Shaping a nanobody against a DUF4365 domain-containing protein

A lone histidine, set among the nonpolar side chains of a helix, marked the site studied here on a DUF4365 domain-containing protein from Armatimonas. The binder was a nanobody of 116 residues. All structures and effects described here came from computation, and none from experiment.

Target sequence: MLRITEGTRRTREHILADLSIVHAESMIIPQGHVVERLSNDYGYDLRLITFTETGFLEPDHILIQVKATDNPKFLADRSAIAFELERKHLWTWSRELSPIILILYDASESRAYWLQLTRPELRMLAQTNQATCTVHLPTNQIFDPDAVETIRQIKNDLVAFYERQTTHG

Starting nanobody: QVQLVESGGGLVRTGGSLRLSCAASGSFSSIDLAKWYRQAPGLQREWIATIGRSGAVIYASSVEGRFTGSRENEETVYLYLNNLEPEDTAVYYCEVFIRARGKFYWGQGTQVTVSS

Predicted complex (target, then binder):
Amino acid sequence: MLRITEGTRRTREHILADLSIVHAESMIIPQGHVVERLSNDYGYDLRLITFTETGFLEPDHILIQVKATDNPKFLADRSAIAFELERKHLWTWSRELSPIILILYDASESRAYWLQLTRPELRMLAQTNQATCTVHLPTNQIFDPDAVETIRQIKNDLVAFYERQTTHG
Amino acid sequence: QVQLVESGGGLVRTGGSLRLSCAASGSFSSIDLAKWYRQAPGLQREWIATIGRSGAVIYASSVEGRFTGSRENEETVYLYLNNLEPEDTAVYYCEVFIRARGKFYWGQGTQVTVSS
Repeated sequence: MLRITEGTRRTREHILADLSIVHAESMIIPQGHVVERLSNDYGYDLRLITFTETGFLEPDHILIQVKATDNPKFLADRSAIAFELERKHLWTWSRELSPIILILYDASESRAYWLQLTRPELRMLAQTNQATCTVHLPTNQIFDPDAVETIRQIKNDLVAFYERQTTHG
Repeated sequence: QVQLVESGGGLVRTGGSLRLSCAASGSFSSIDLAKWYRQAPGLQREWIATIGRSGAVIYASSVEGRFTGSRENEETVYLYLNNLEPEDTAVYYCEVFIRARGKFYWGQGTQVTVSS
């Protein structure tokens, strides 16, 4: 075995990023869905592709950004966690038609929270000149298997909404 | 066809040490994520450590500095319990995610009892 004592070393941030991704995958895969890891260059970490309970592919997908922290910034009443979004992705995200989900992994408790970044909210944030963009993840939105089903329904409702518009158009 | 075996619990005096083991066996039993929990009588289950595929470990603040998690290989992880106190008395559980199987597995738990 080589003894390696110099060179590039894994940081805690690298470790948390890895663990947070595997945590999210572990909630998705048992539900019978497919999750793909994506390049960091495009502002999404995971793509969720859902299937019916009988294994048929459902249309569209869900785009997921995963963040990790050792120190979540709870509001005083602990109803939500304040999180600052990176502005560099806001313009692209505001034009994304598929649902975008933010997952925040709390390494201090091995638990994750989620929030849908809605298109109207993202457009509003993208058009301001504010230096920071803070969103709030409700603490009752635990990213667990039930959340995966809820997120699947958000996507399916959006697909149904678009289909109704074309039927009436 | 995956079997998960926990071992290493027992009776130990205050200040003592134990090594808990969590081993998966069977086809396609590589552990992607292992979580250690403990539960004392009358209390809620407490998360204490998570071990990733690379061997990276994160700890709950209640055990950091005293407990050390490690990965022996793809199918086996350990939890070293050092400087044990009576408050550490609990049943210790291992929960693992095996990606090749697409699901979680539990052990039956192993009792740790710390006497003064």

Numbering ran sequentially along each chain, not by an antibody scheme. In the starting model, the target's His23 formed a hydrogen bond with Lys35 of the nanobody's first binding loop, CDR1, with CDR2 and CDR3 on either side. Each mutant was made from the running best, initially this starting design.

The first mutant was S54N/R99K. Ser54 in CDR2 had hydrogen-bonded to target Arg10, while Arg99 in CDR3 had formed a salt bridge with target Glu25, rested against Ile29 and lain near Arg37. Predicted target engagement was greatly reduced. No reliable binding arrangement emerged, and the pair alone could not show which replacement was responsible.

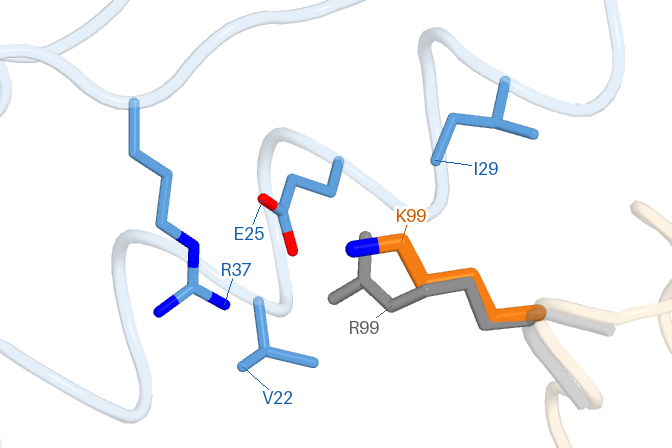
R99K with target Val22, Glu25, Ile29 and Arg37, the old side chain in gray, the new in orange and target residues in blue. Only one of the repeated predictions is pictured each time, with dashes for its possible hydrogen bonds; the description keeps to bonds found in a majority of the models.

S54N was then made alone, changing only the partner of target Arg10. It was predicted to weaken binding severely. Again the nanobody could not be placed with confidence, so S54N sufficed for such a loss. Perhaps the longer amide could not reproduce a hydrogen bond on which this design relied to hold Arg10.

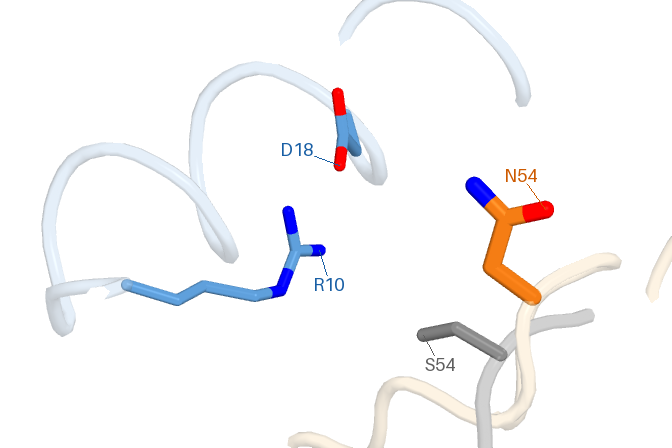
S54N with target Arg10 and Asp18.

G102A added a methyl group to a CDR3 glycine that had grazed target Ile29 and Pro30. In the model, it seemed highly unfavorable to binding. No dependable complex resulted, and such faint original contacts did not explain why.

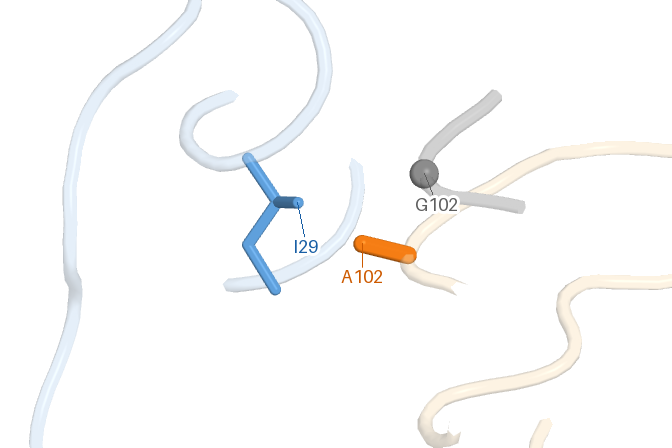
G102A with target Ile29.

L33I/A56Q changed Leu33 in CDR1, which had leaned on target Val22, and Ala56 in CDR2, which had leaned on target Ile15. Once both were made, the predicted interaction was badly undermined. The nanobody's position became uncertain. Branching nearer the backbone at 33 or the new amide at 56 might have disturbed the fit, but neither was tested alone.

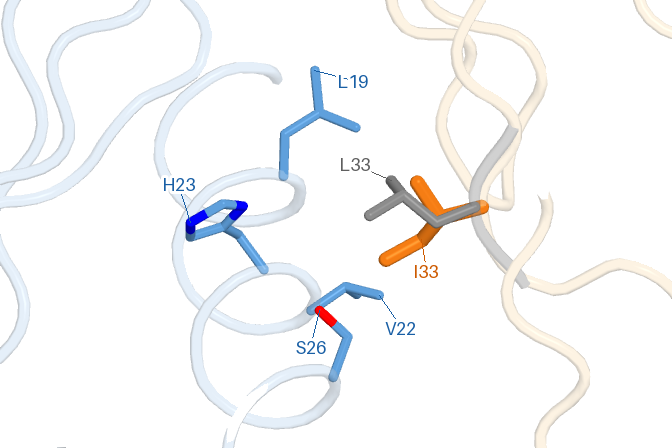
L33I, overlaid on the earlier complex, with target Leu19, Val22, His23 and Ser26.

S54P/G102S replaced both the serine bonded to target Arg10 and the glycine beside target Ile29 and Pro30. Carrying the pair, the modelled complex appeared far less stable than the running best. It had no trustworthy geometry. Proline lacks a hydroxyl and restricts the backbone, a plausible cause, although G102S could also have contributed.

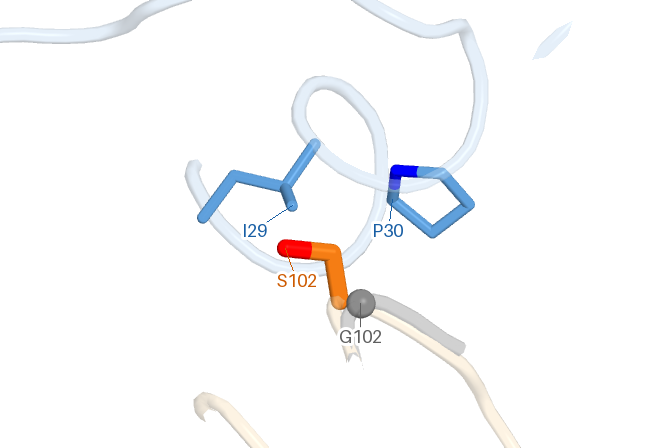
G102S, overlaid on the earlier complex, with target Ile29 and Pro30.

D32N/F104W neutralized Asp32 in CDR1, which had brushed target Val22, and enlarged Phe104 in CDR3, which had lain against target Ser26 and Pro30. When these were introduced, predicted binding declined sharply. With no convincing complex to inspect, the lost charge and the larger ring both remained possible causes.

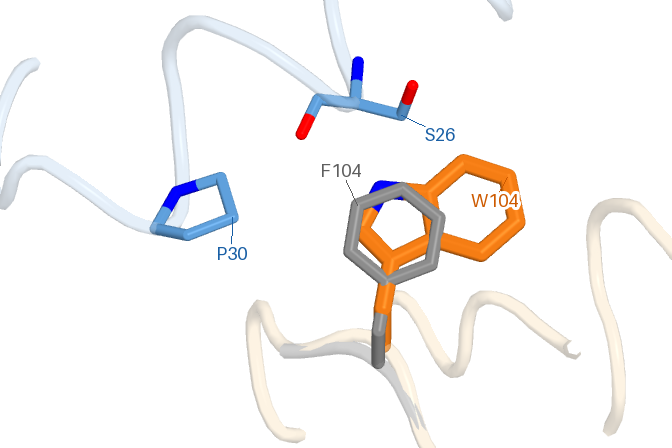
F104W, overlaid on the earlier complex, with target Ser26 and Pro30.

V57A trimmed a CDR2 valine that had made no consistent contact with the target. Computed engagement improved, and this mutant became the running best. Ala57 only skimmed target Ile15, so the benefit was probably indirect, perhaps through better seating of its neighbors Ala56 and Ile58.

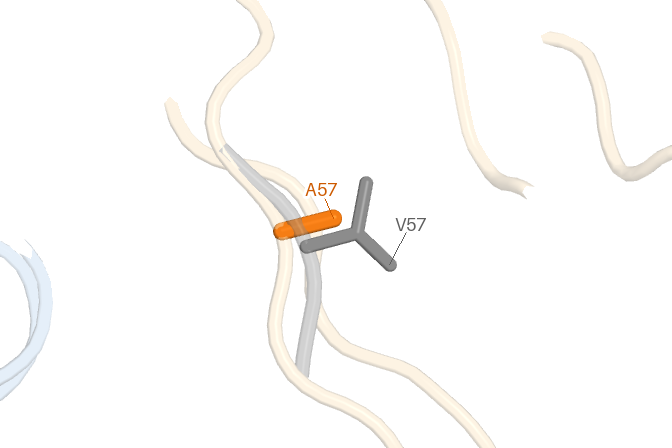
V57A, with no target residue near enough to draw.

K103R exchanged one positive side chain for another at a CDR3 position in marginal contact with target Pro30. It weakened predicted binding greatly. The model offered no reliable placement, and the contacts gave no reason for so large an effect from a conservative replacement.

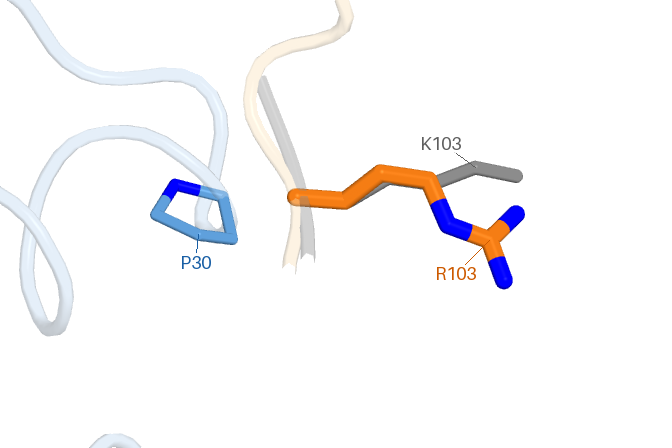
K103R, overlaid on the earlier complex, with target Pro30.

G52R/F97V altered Gly52 in CDR2, just within reach of target Leu19, and Phe97 in CDR3, which had covered target Ser26, Ile29 and Pro30. Placed in the running best, the pair seemed very unfavorable to modelled binding. No clear binding mode remained. Arginine might have crowded the helix, or valine might have left a gap where the ring had been.

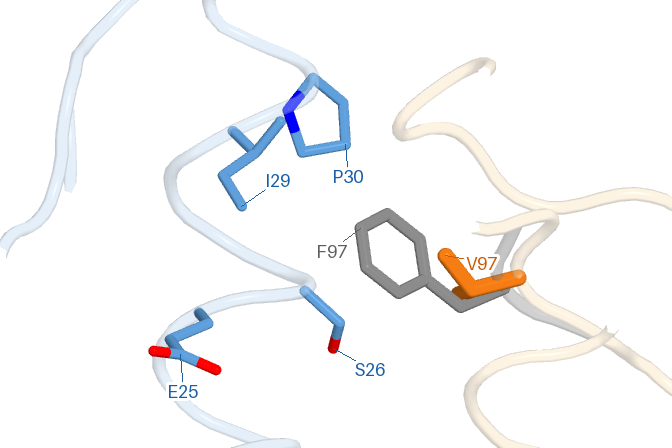
F97V, overlaid on the earlier complex, with target Glu25, Ser26, Ile29 and Pro30.

R99S shortened the arginine that had paired with target Glu25 and rested on Ile29. Once it was made, the computed interaction was severely undermined. The nanobody docked differently, and Ser99 had no lasting target contact. A short, neutral side chain presumably supplied neither the charge nor the reach of arginine.

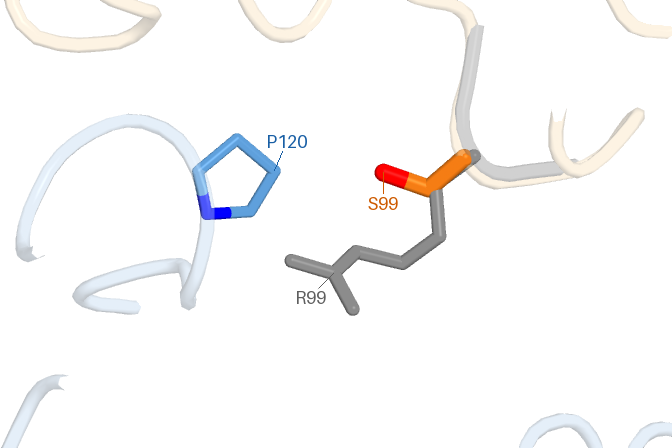
R99S with target Pro120, the earlier binder superimposed on the mutant.

F104E put a carboxylate in place of the ring that lay on target Ser26 in the running best. The predicted complex appeared much less stable. The binding arrangement changed, leaving Glu104 without a steady partner. This position probably suited a nonpolar group, since shielding a charge from water is costly without an opposite charge nearby.

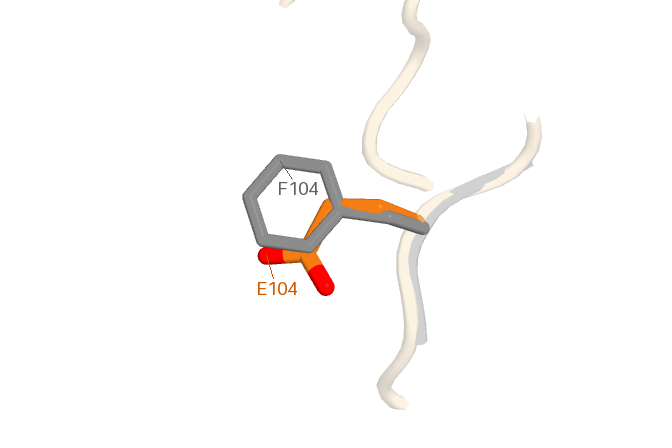
F104E, the earlier binder superimposed on the mutant, with no target residue near enough to draw.

A56D put a carboxylate on the CDR2 alanine that had leaned on target Ile15. Predicted binding improved, and A56D joined V57A in the running best. Asp56 kept the Ile15 contact, lay against target Arg10 and formed a salt bridge with it, while the nanobody's Ser54 lost its hydrogen bond to that arginine. The charge pair likely more than repaid the loss.

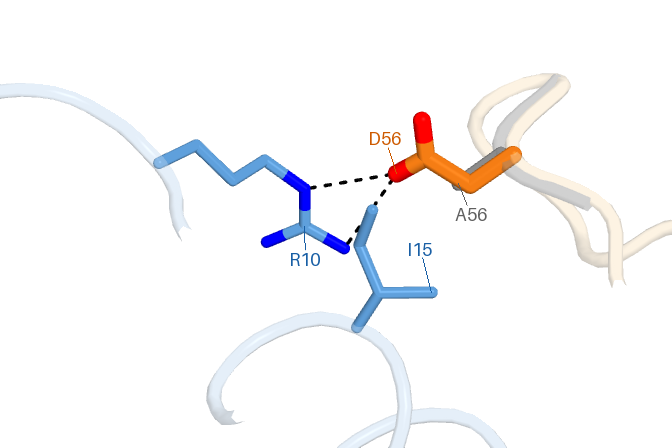
A56D with target Arg10 and Ile15.

R99N placed a neutral amide where arginine had met target Glu25 and Ile29. Modelled engagement fell far below that of the running best. Asn99 scarcely reached Ile29, and the salt bridge was gone. As with serine, this suggested that pairing with Glu25 outweighed any repulsion between Arg99 and the target's Arg37.

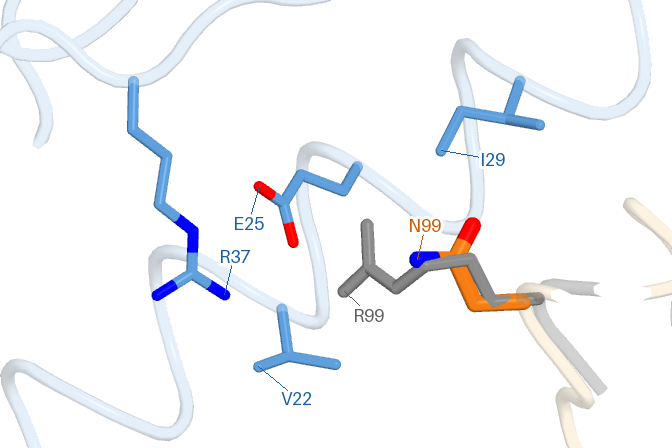
R99N with target Val22, Glu25, Ile29 and Arg37.

D56E lengthened the acid that had engaged target Arg10 and Ile15. It had essentially no effect on predicted binding, and Asp56 was retained. Glu56 preserved the salt bridge and lay against target Ile15 and Leu19, but also approached target Asp18. The new nonpolar contact and the repulsion between acids may have cancelled.

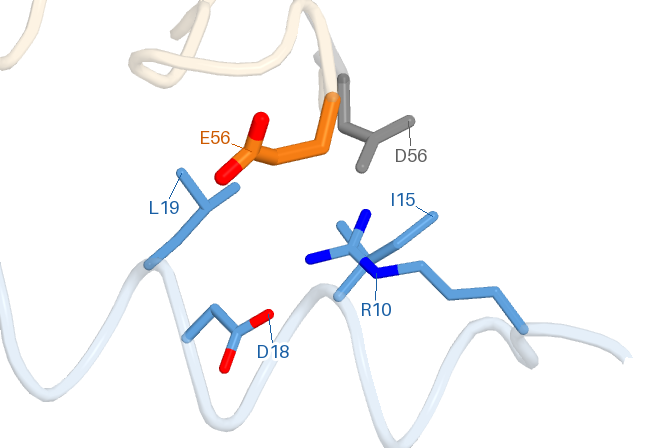
D56E with target Arg10, Ile15, Asp18 and Leu19.

D32G removed the CDR1 side chain that had brushed target Val22. By computation, it seemed strongly unfavorable to binding. The nanobody could not be positioned reliably. So light a contact did not account for this, though Asp32 may have helped to shape its own loop.

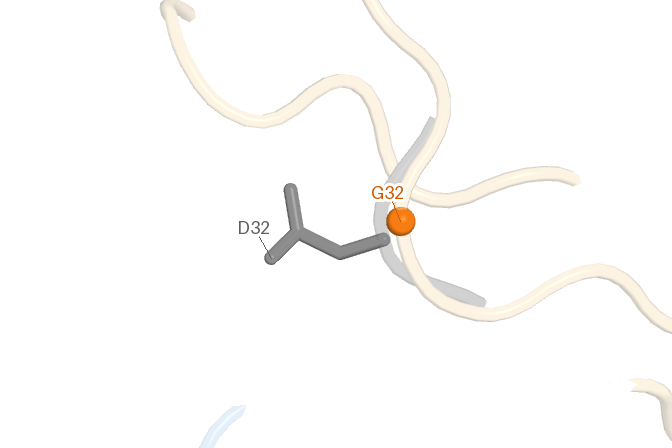
D32G, overlaid on the earlier complex, with no target residue near enough to draw.

G102A/F104I changed the CDR3 glycine near target Ile29 and Pro30 together with the ring on target Ser26. Carrying both, the modelled complex appeared more stable, and this mutant became the running best. Ala102 and Ile104 kept their predecessors' contacts, while the nanobody's Leu33 gained contact with target His23 and its Phe97 with target Glu25. The loops may thus have settled more closely onto the helix. G102A alone had fared badly in the starting design, but CDR2 had also changed since then, so neither replacement could be credited separately.

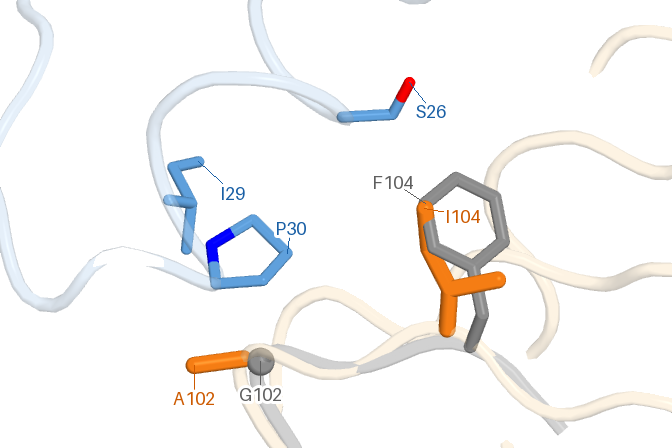
G102A/F104I with target Ser26, Ile29 and Pro30.

S54K put lysine in place of the serine, by then only in light contact with target Arg10. Predicted binding held about steady, and Ser54 was retained. Lys54 brought a positive charge near Arg10 at no evident cost. Position 54 probably mattered less once Asp56 held that arginine.

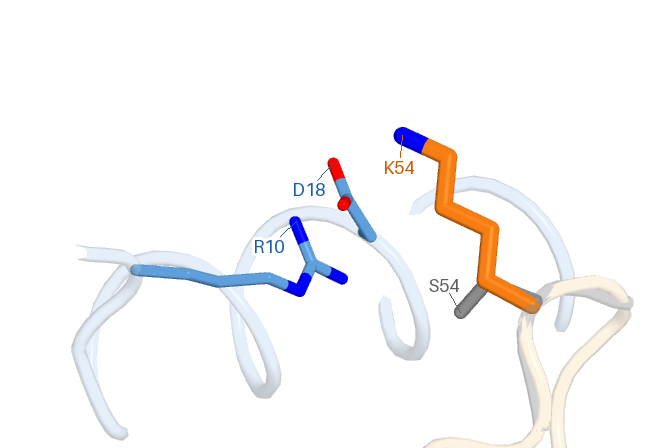
S54K with target Arg10 and Asp18.

The best design overall carried A56D/V57A/G102A/F104I. It was predicted to bind far better than the starting nanobody, and its interface was modelled with confidence.

Final nanobody: QVQLVESGGGLVRTGGSLRLSCAASGSFSSIDLAKWYRQAPGLQREWIATIGRSGDAIYASSVEGRFTGSRENEETVYLYLNNLEPEDTAVYYCEVFIRARAKIYWGQGTQVTVSS

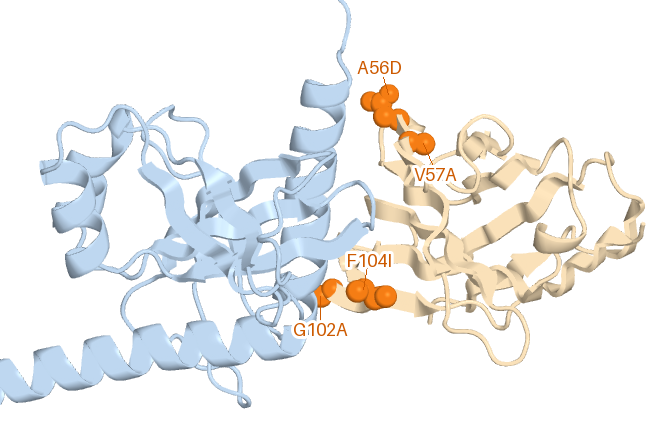
The whole final complex, with the target in pale blue, the nanobody in pale orange and side chains that differ from the start as orange spheres.

Taken together, the predictions favored a binder that covered the target helix with nonpolar side chains and placed a salt bridge toward each end. Those bridges called for an acid at binder position 56, aspartate or glutamate, facing target Arg10, and arginine at 99 facing target Glu25. Along the helix, the binder's Leu33 met Val22 and His23, its Phe97 spanned Glu25, Ser26, Ile29 and Pro30, and its Ile58 lay on Leu19 and nearby Tyr105 and Ala107. Like Ile58, the binder's Lys35, Thr50 and Trp47 were never varied: the first two hydrogen-bonded to target His23 and Ser110, respectively, and the framework tryptophan covered target Ser108 to Ser110.

The predictions also favored a small alanine at binder position 57 and a nonpolar isoleucine at 104 together with alanine at 102. They argued against short neutral residues at 99, glutamate at 104, glycine at 32 and arginine at 103, and against disturbing Ser54 while it provided the only hydrogen bond to the target's Arg10.